# A minibinder against an HPt domain from Nautiliaceae

The target, an HPt domain-containing protein from Nautiliaceae: MGIQDYLYNEFDSNIIEEFLMMLDIMEDNLDLTIERLYTNYDEAVNDLFRMFHNLKSATAYLKIDRIKNFAHFVEDVLDKAREKHDVKEDLIDWLFKVADQFHEWYGNIDRNEELAPLHPDIFKVPKL

The starting minibinder, 82 residues long: SLIVEREELLALLFIVLVLAQEAYKKGLISEEVAEKIIEYYRRKAREAEETGRYRAANEELAEAAERIADPGRLQEVVRRVN

The site is mostly helical. The target presents a hydrophobic strip that includes Ile15, Phe19, Met22, Ile25, Met51, Tyr61 and Leu62, bordered by polar and charged residues such as Asp12, Asn14, Glu18, Asp47 and Arg50. The binder lays its first helix along this strip, while its second helix reaches the edge near target Asn14.

All structures and effects on binding described here are computed predictions, not laboratory measurements. Each step edits the baseline, meaning the best design so far.

## The start of the first helix

Relative to the starting design, Glu7→Ile is predicted to bind far better. The binder's glutamate lies against target Ile25 and Met51, a poor setting for a charge. Isoleucine keeps both contacts and adds target Met22 and Met26, while nearby binder Glu5 gains a salt bridge to target Arg50. The likely benefit comes from filling a nonpolar patch without having to strip water from a carboxylate. This design becomes the baseline.

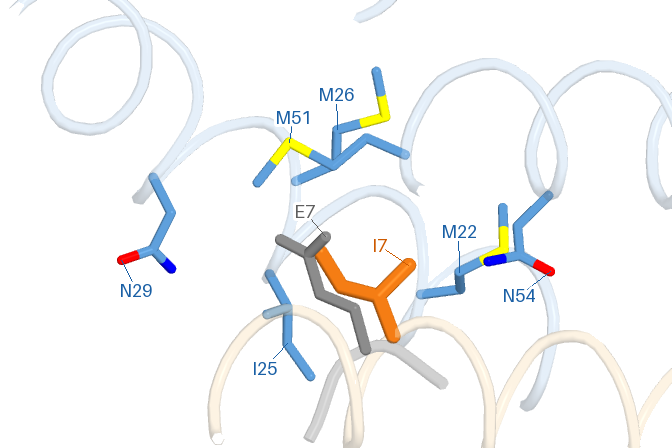
Glu7→Ile, with the old side chain in gray, the new one in orange, and target residues including Met22, Ile25, Met26 and Met51 in blue. The close-ups each come from a single predicted structure, whose polar contacts are dashed; the text counts only contacts that most of the models share.

From what the model says, Arg6→Tyr likely leaves binding about the same. Both side chains rest on target Ile25, which suggests that a ring can stand in for the nonpolar stem of arginine. The baseline keeps Arg6.

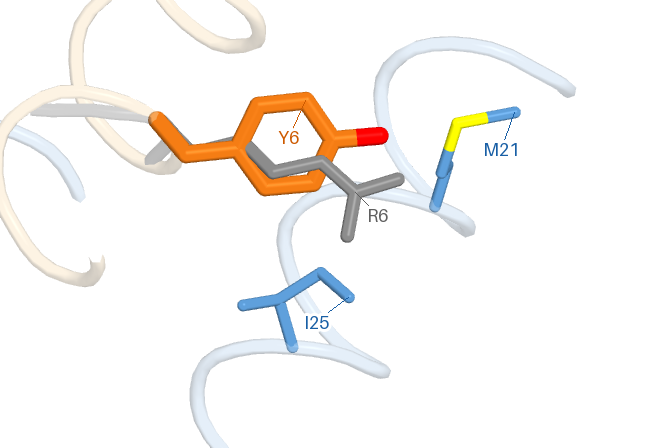
Arg6→Tyr beside target Met21 and Ile25.

For binding to the target, Val4→Glu is predicted to be harmful. Valine fits against target Asp47, Arg50 and Met51. Glutamate trades that packing for a hydrogen bond to target Asn46 and brings its negative charge close to target Asp47. The salt bridge from binder Glu5 also disappears. Repulsion and lost packing probably outweigh the new bond, and the edit is dropped.

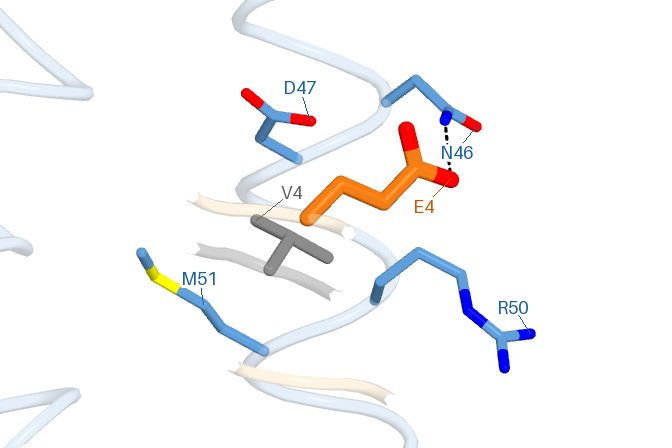
Val4→Glu with target Asn46, Asp47, Arg50 and Met51.

Compared with the baseline, Val4→Ile is expected to bind far worse. Isoleucine touches the same target residues as valine, but the backbone of binder Ser1 loses its hydrogen bond to target Asp47. The position may have no room for a longer side chain, although the contacts hardly explain so large a drop. The binder retains Val4.

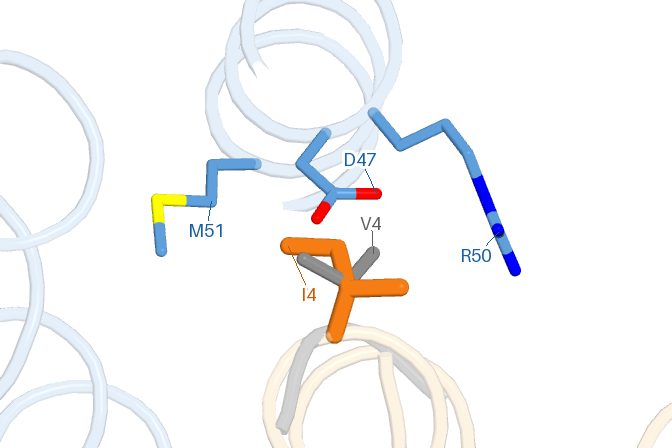
Val4→Ile with target Asp47, Arg50 and Met51.

According to the model, Ile7→Leu likely diminishes binding. Leucine still meets target Met22, Ile25 and Met51 but misses Met26. Farther along the helix, binder Ile15 and Leu19 lose touch with target Tyr61. Since the two side chains are isomers, shape appears to matter here as well as hydrophobicity. Ile7 stays in the baseline.

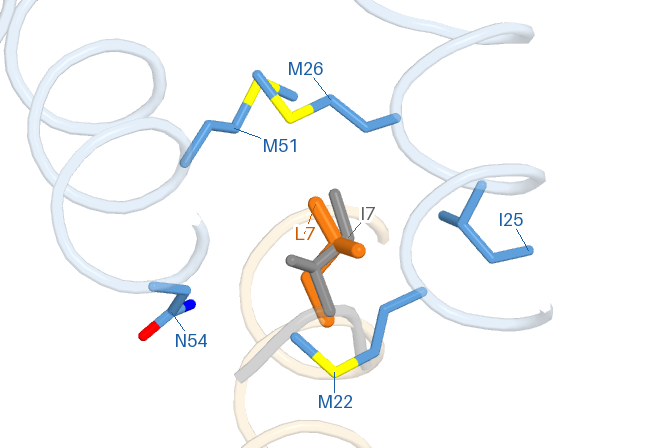
Ile7→Leu among target Met22, Ile25, Met26 and Met51.

For predicted binding, Arg6→Met is detrimental. Methionine lies against target Ile25 just as arginine and tyrosine do, so the contacts do not account for the difference. The edit is not kept.

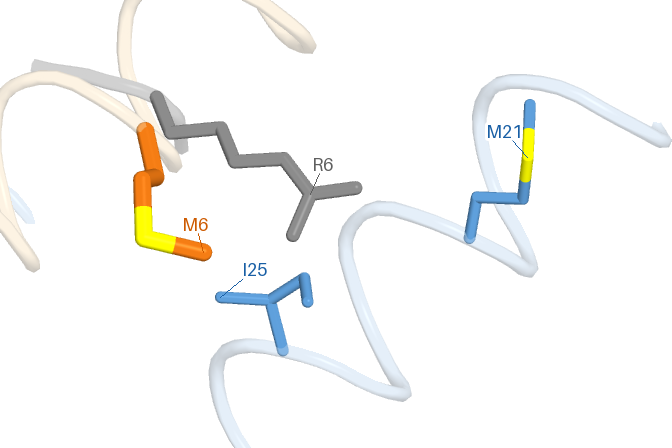
Arg6→Met next to target Met21 and Ile25.

## Along the first helix and its flanks

Relative to the baseline, the binder edit Ile15→Tyr is predicted to bind far worse. Isoleucine leans on target Tyr61, whereas the new tyrosine finds no stable contact with the target. Binder Ile7 also loses target Met26. The larger, flatter ring probably cannot settle where isoleucine does, and the binder keeps Ile15.

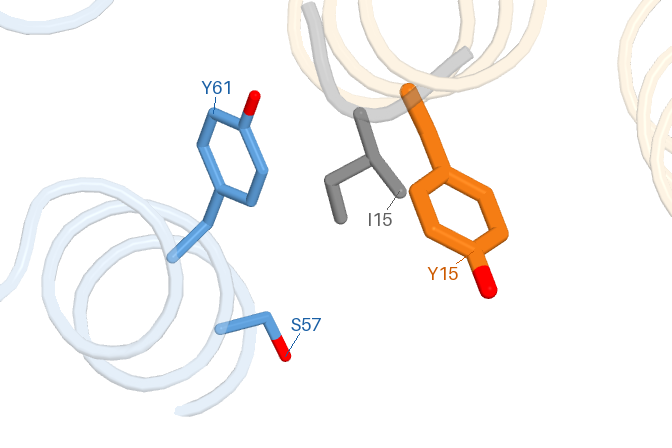
The binder's Ile15→Tyr edit near target Ser57 and Tyr61.

The model indicates that Leu19→Pro likely weakens binding greatly. Either residue touches target Tyr61, but with proline, binder Gln21 loses its hydrogen bond and packing with target Asp12. Proline lacks the backbone NH that a helix uses for hydrogen bonding, so local distortion is a plausible cause. The baseline retains Leu19.

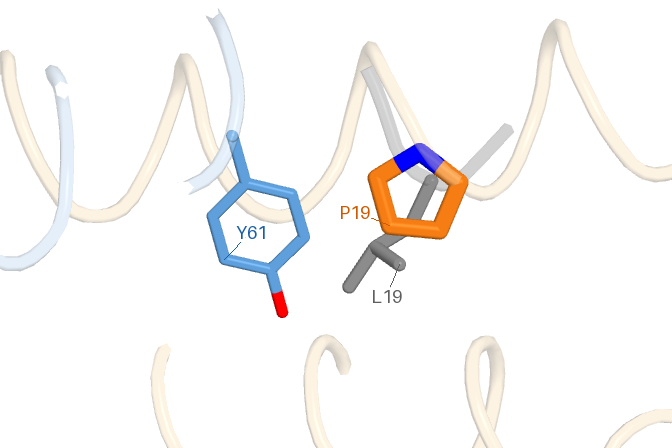
Leu19→Pro beside target Tyr61.

For binding to the target, Arg6→Trp is computed to be of little consequence. Tryptophan keeps the contact with target Ile25 and gains no new partner. Both aromatic replacements are thus tolerated without a clear advantage, and the baseline is unchanged.

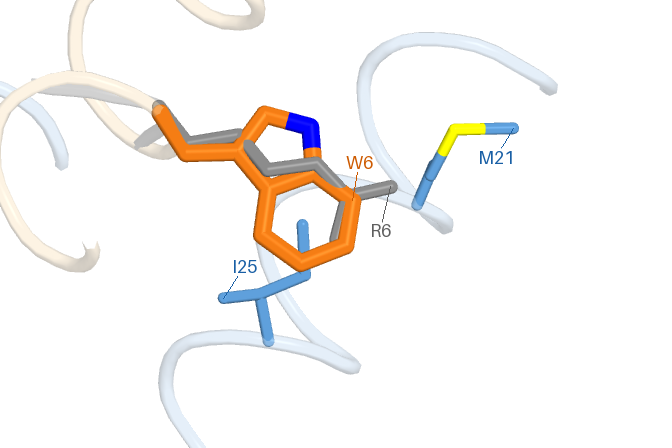
Arg6→Trp with target Met21 and Ile25.

Against the baseline, Leu10→Glu is expected to bind worse. Leucine covers target Met21, Met22 and Ile25. Glutamate still reaches them, but it puts a charge on that nonpolar surface and close to the like charge of target Glu18. This double mismatch probably explains the loss, so the binder keeps Leu10.

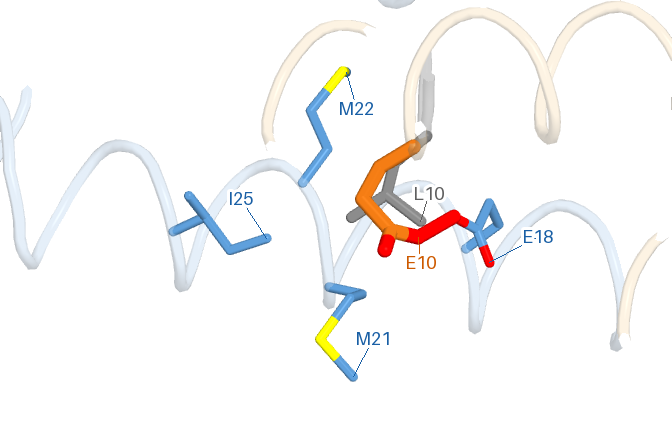
Leu10→Glu among target Glu18, Met21, Met22 and Ile25.

From what the model says, Leu13→Phe likely reduces binding. Both side chains contact target Glu18, but with phenylalanine, the salt bridge between that glutamate and binder Arg42 is lost. The ring may crowd the charged pair, an example of how an edit can keep its own contact while costing a neighbor one. Leu13 remains in the baseline.

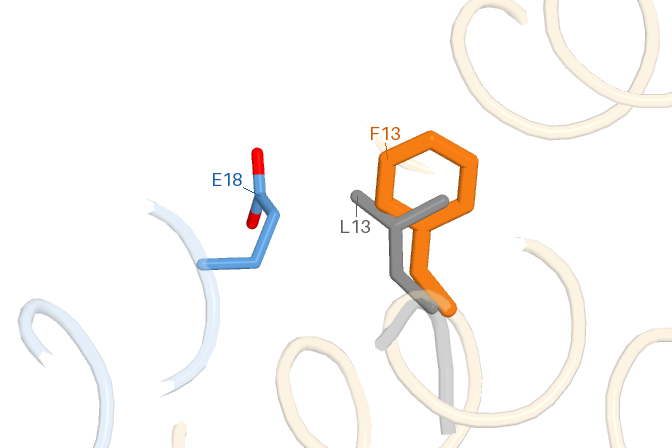
Leu13→Phe next to target Glu18.

## The second helix and the target's acidic edge

For binding to the target, Arg42→Glu is predicted to be very harmful. The binder's arginine donates a hydrogen bond to the backbone of target Asn14 and pairs with target Glu18. Glutamate does neither and only grazes Asn14. This acidic edge seems to suit a long, positively charged donor, and the binder retains Arg42.

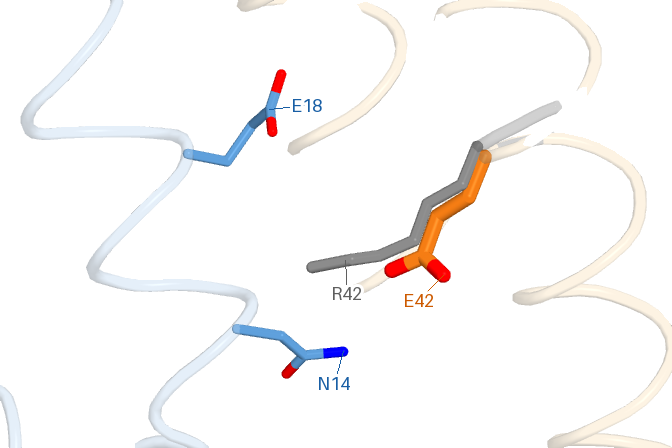
Arg42→Glu with target Asn14 and Glu18.

## The pocket at target Phe19 and the loop at target Asp12

Relative to the baseline, Phe14→Tyr is predicted to bind far worse. The binder's phenylalanine sits among target Ile15, Phe19, Ala58, Tyr61 and Leu62. Tyrosine adds hydrogen bonds to the backbone of target Ala58 and Leu62 but loses contact with target Phe19. The new bonds apparently do not repay the cost of fitting a polar hydroxyl into a hydrophobic pocket. The edit is dropped.

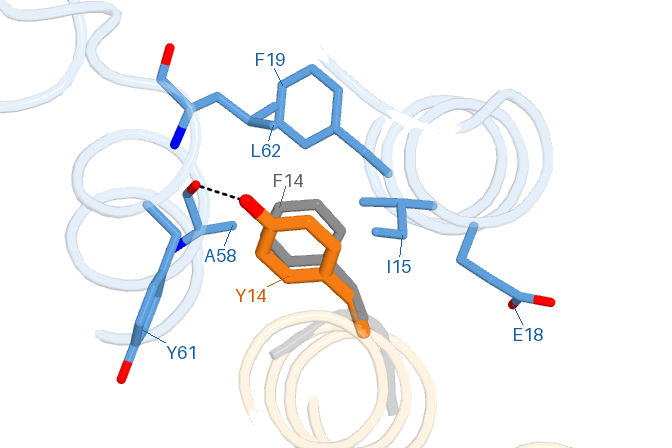
Phe14→Tyr among target Ile15, Phe19, Ala58, Tyr61 and Leu62.

According to the model, Ala34→Tyr likely enhances binding. Alanine, on the binder's second helix, has no lasting contact with the target. Tyrosine reaches Asp12 in the target's loop, lying against it and forming a hydrogen bond. Binder Gln21 exchanges its earlier contacts with that aspartate for a bond to its backbone, while binder Val18 gains target Phe11 and binder Ile38 gains target Asn14. The wider interface probably accounts for the improvement, and Tyr34 joins Ile7 in the baseline.

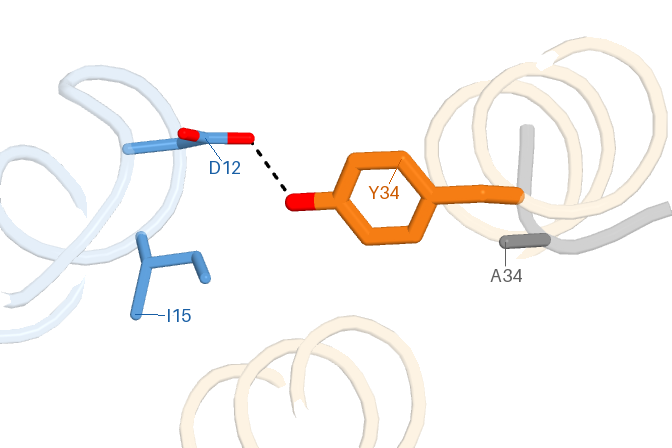
Ala34→Tyr near target Asp12 and Ile15.

For predicted binding, Gln21→Arg is harmful. In the new baseline, the glutamine hydrogen-bonds to the backbone of target Glu10 and Asp12 and rests on target Ile15. Arginine keeps the Ile15 contact and forms a salt bridge with Asp12, but gives up the backbone bonds. An exposed salt bridge may be worth less here than well-placed bonds to the main chain. The binder keeps Gln21.

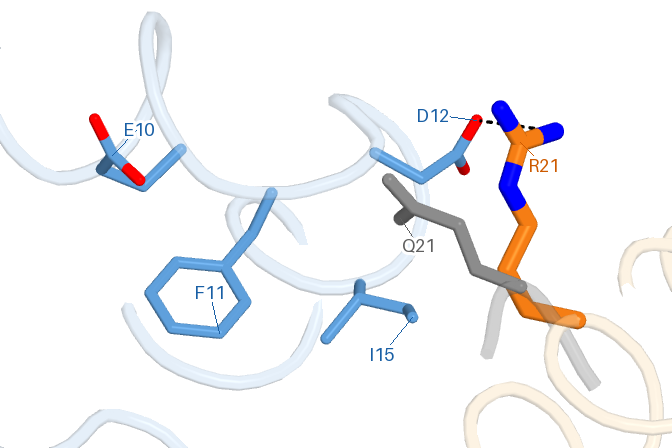
Gln21→Arg with target Glu10, Phe11, Asp12 and Ile15.

Compared with the baseline, Phe14→Ile is expected to bind better. Isoleucine holds on to target Phe19 and Leu62, adds Glu18, and lets go of the target's Ile15, Ala58 and Tyr61. Binder Gln21 also gains contact with target Phe11. The contacts alone do not make the gain obvious, but a compact nonpolar side chain may let the helix seat more comfortably, which would also fit the poor result for tyrosine. The edit is carried forward.

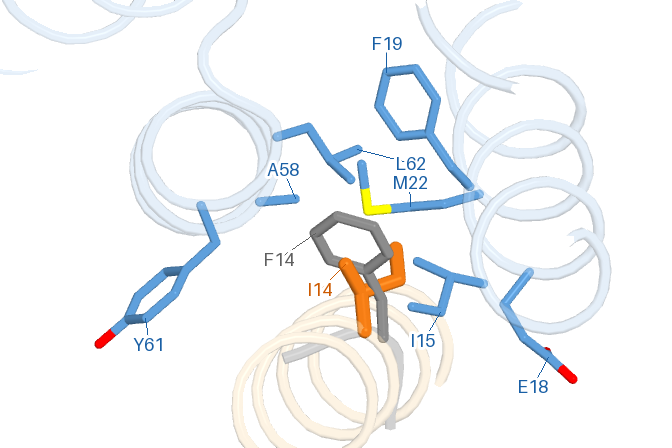
Phe14→Ile among target Ile15, Glu18, Phe19, Ala58, Tyr61 and Leu62.

## The whole interface

The best design combines Glu7→Ile + Phe14→Ile + Ala34→Tyr. It is predicted to bind far better than the start, and its interface is modelled with confidence.

Its sequence: SLIVERIELLALLIIVLVLAQEAYKKGLISEEVYEKIIEYYRRKAREAEETGRYRAANEELAEAAERIADPGRLQEVVRRVN

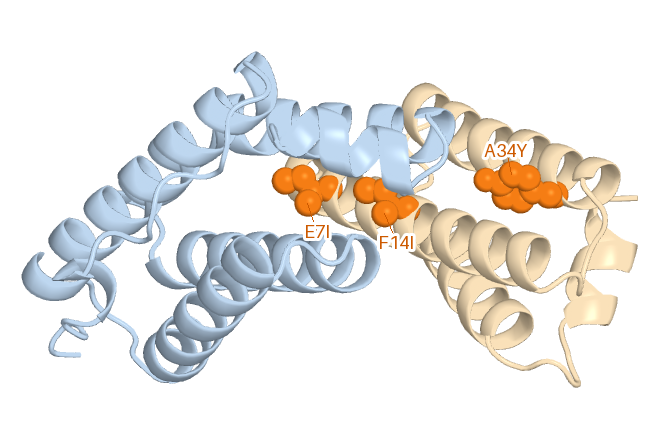
The final complex, with the target in pale blue, the binder in pale orange, and the side chains that differ from the start as orange spheres.

The predictions favor a binder helix with aliphatic side chains shaped to the target's hydrophobic strip. On the binder, that means valine at position 4, isoleucine at 7 among the target's methionines, leucine at 10 and 13, and isoleucine at 14 against target Phe19 and Leu62. Binder Ile15 and Leu19 cover target Tyr61. Binder position 6 is more permissive, accepting arginine, tyrosine or tryptophan, though methionine fares worse.

At the target's acidic edge, the predictions favor polar partners from the binder: Gln21 for the backbone of target Glu10 and Asp12, Tyr34 for target Asp12, and Arg42 for target Asn14, Glu17 and Glu18. They disfavor negative charge at binder positions 4, 7, 10 and 42, tyrosine at 14 or 15, phenylalanine at 13, proline at 19 and arginine at 21. Even conservative swaps, such as isoleucine at 4 or leucine at 7, lower predicted binding, so a side chain on this face needs a suitable shape as well as suitable chemistry.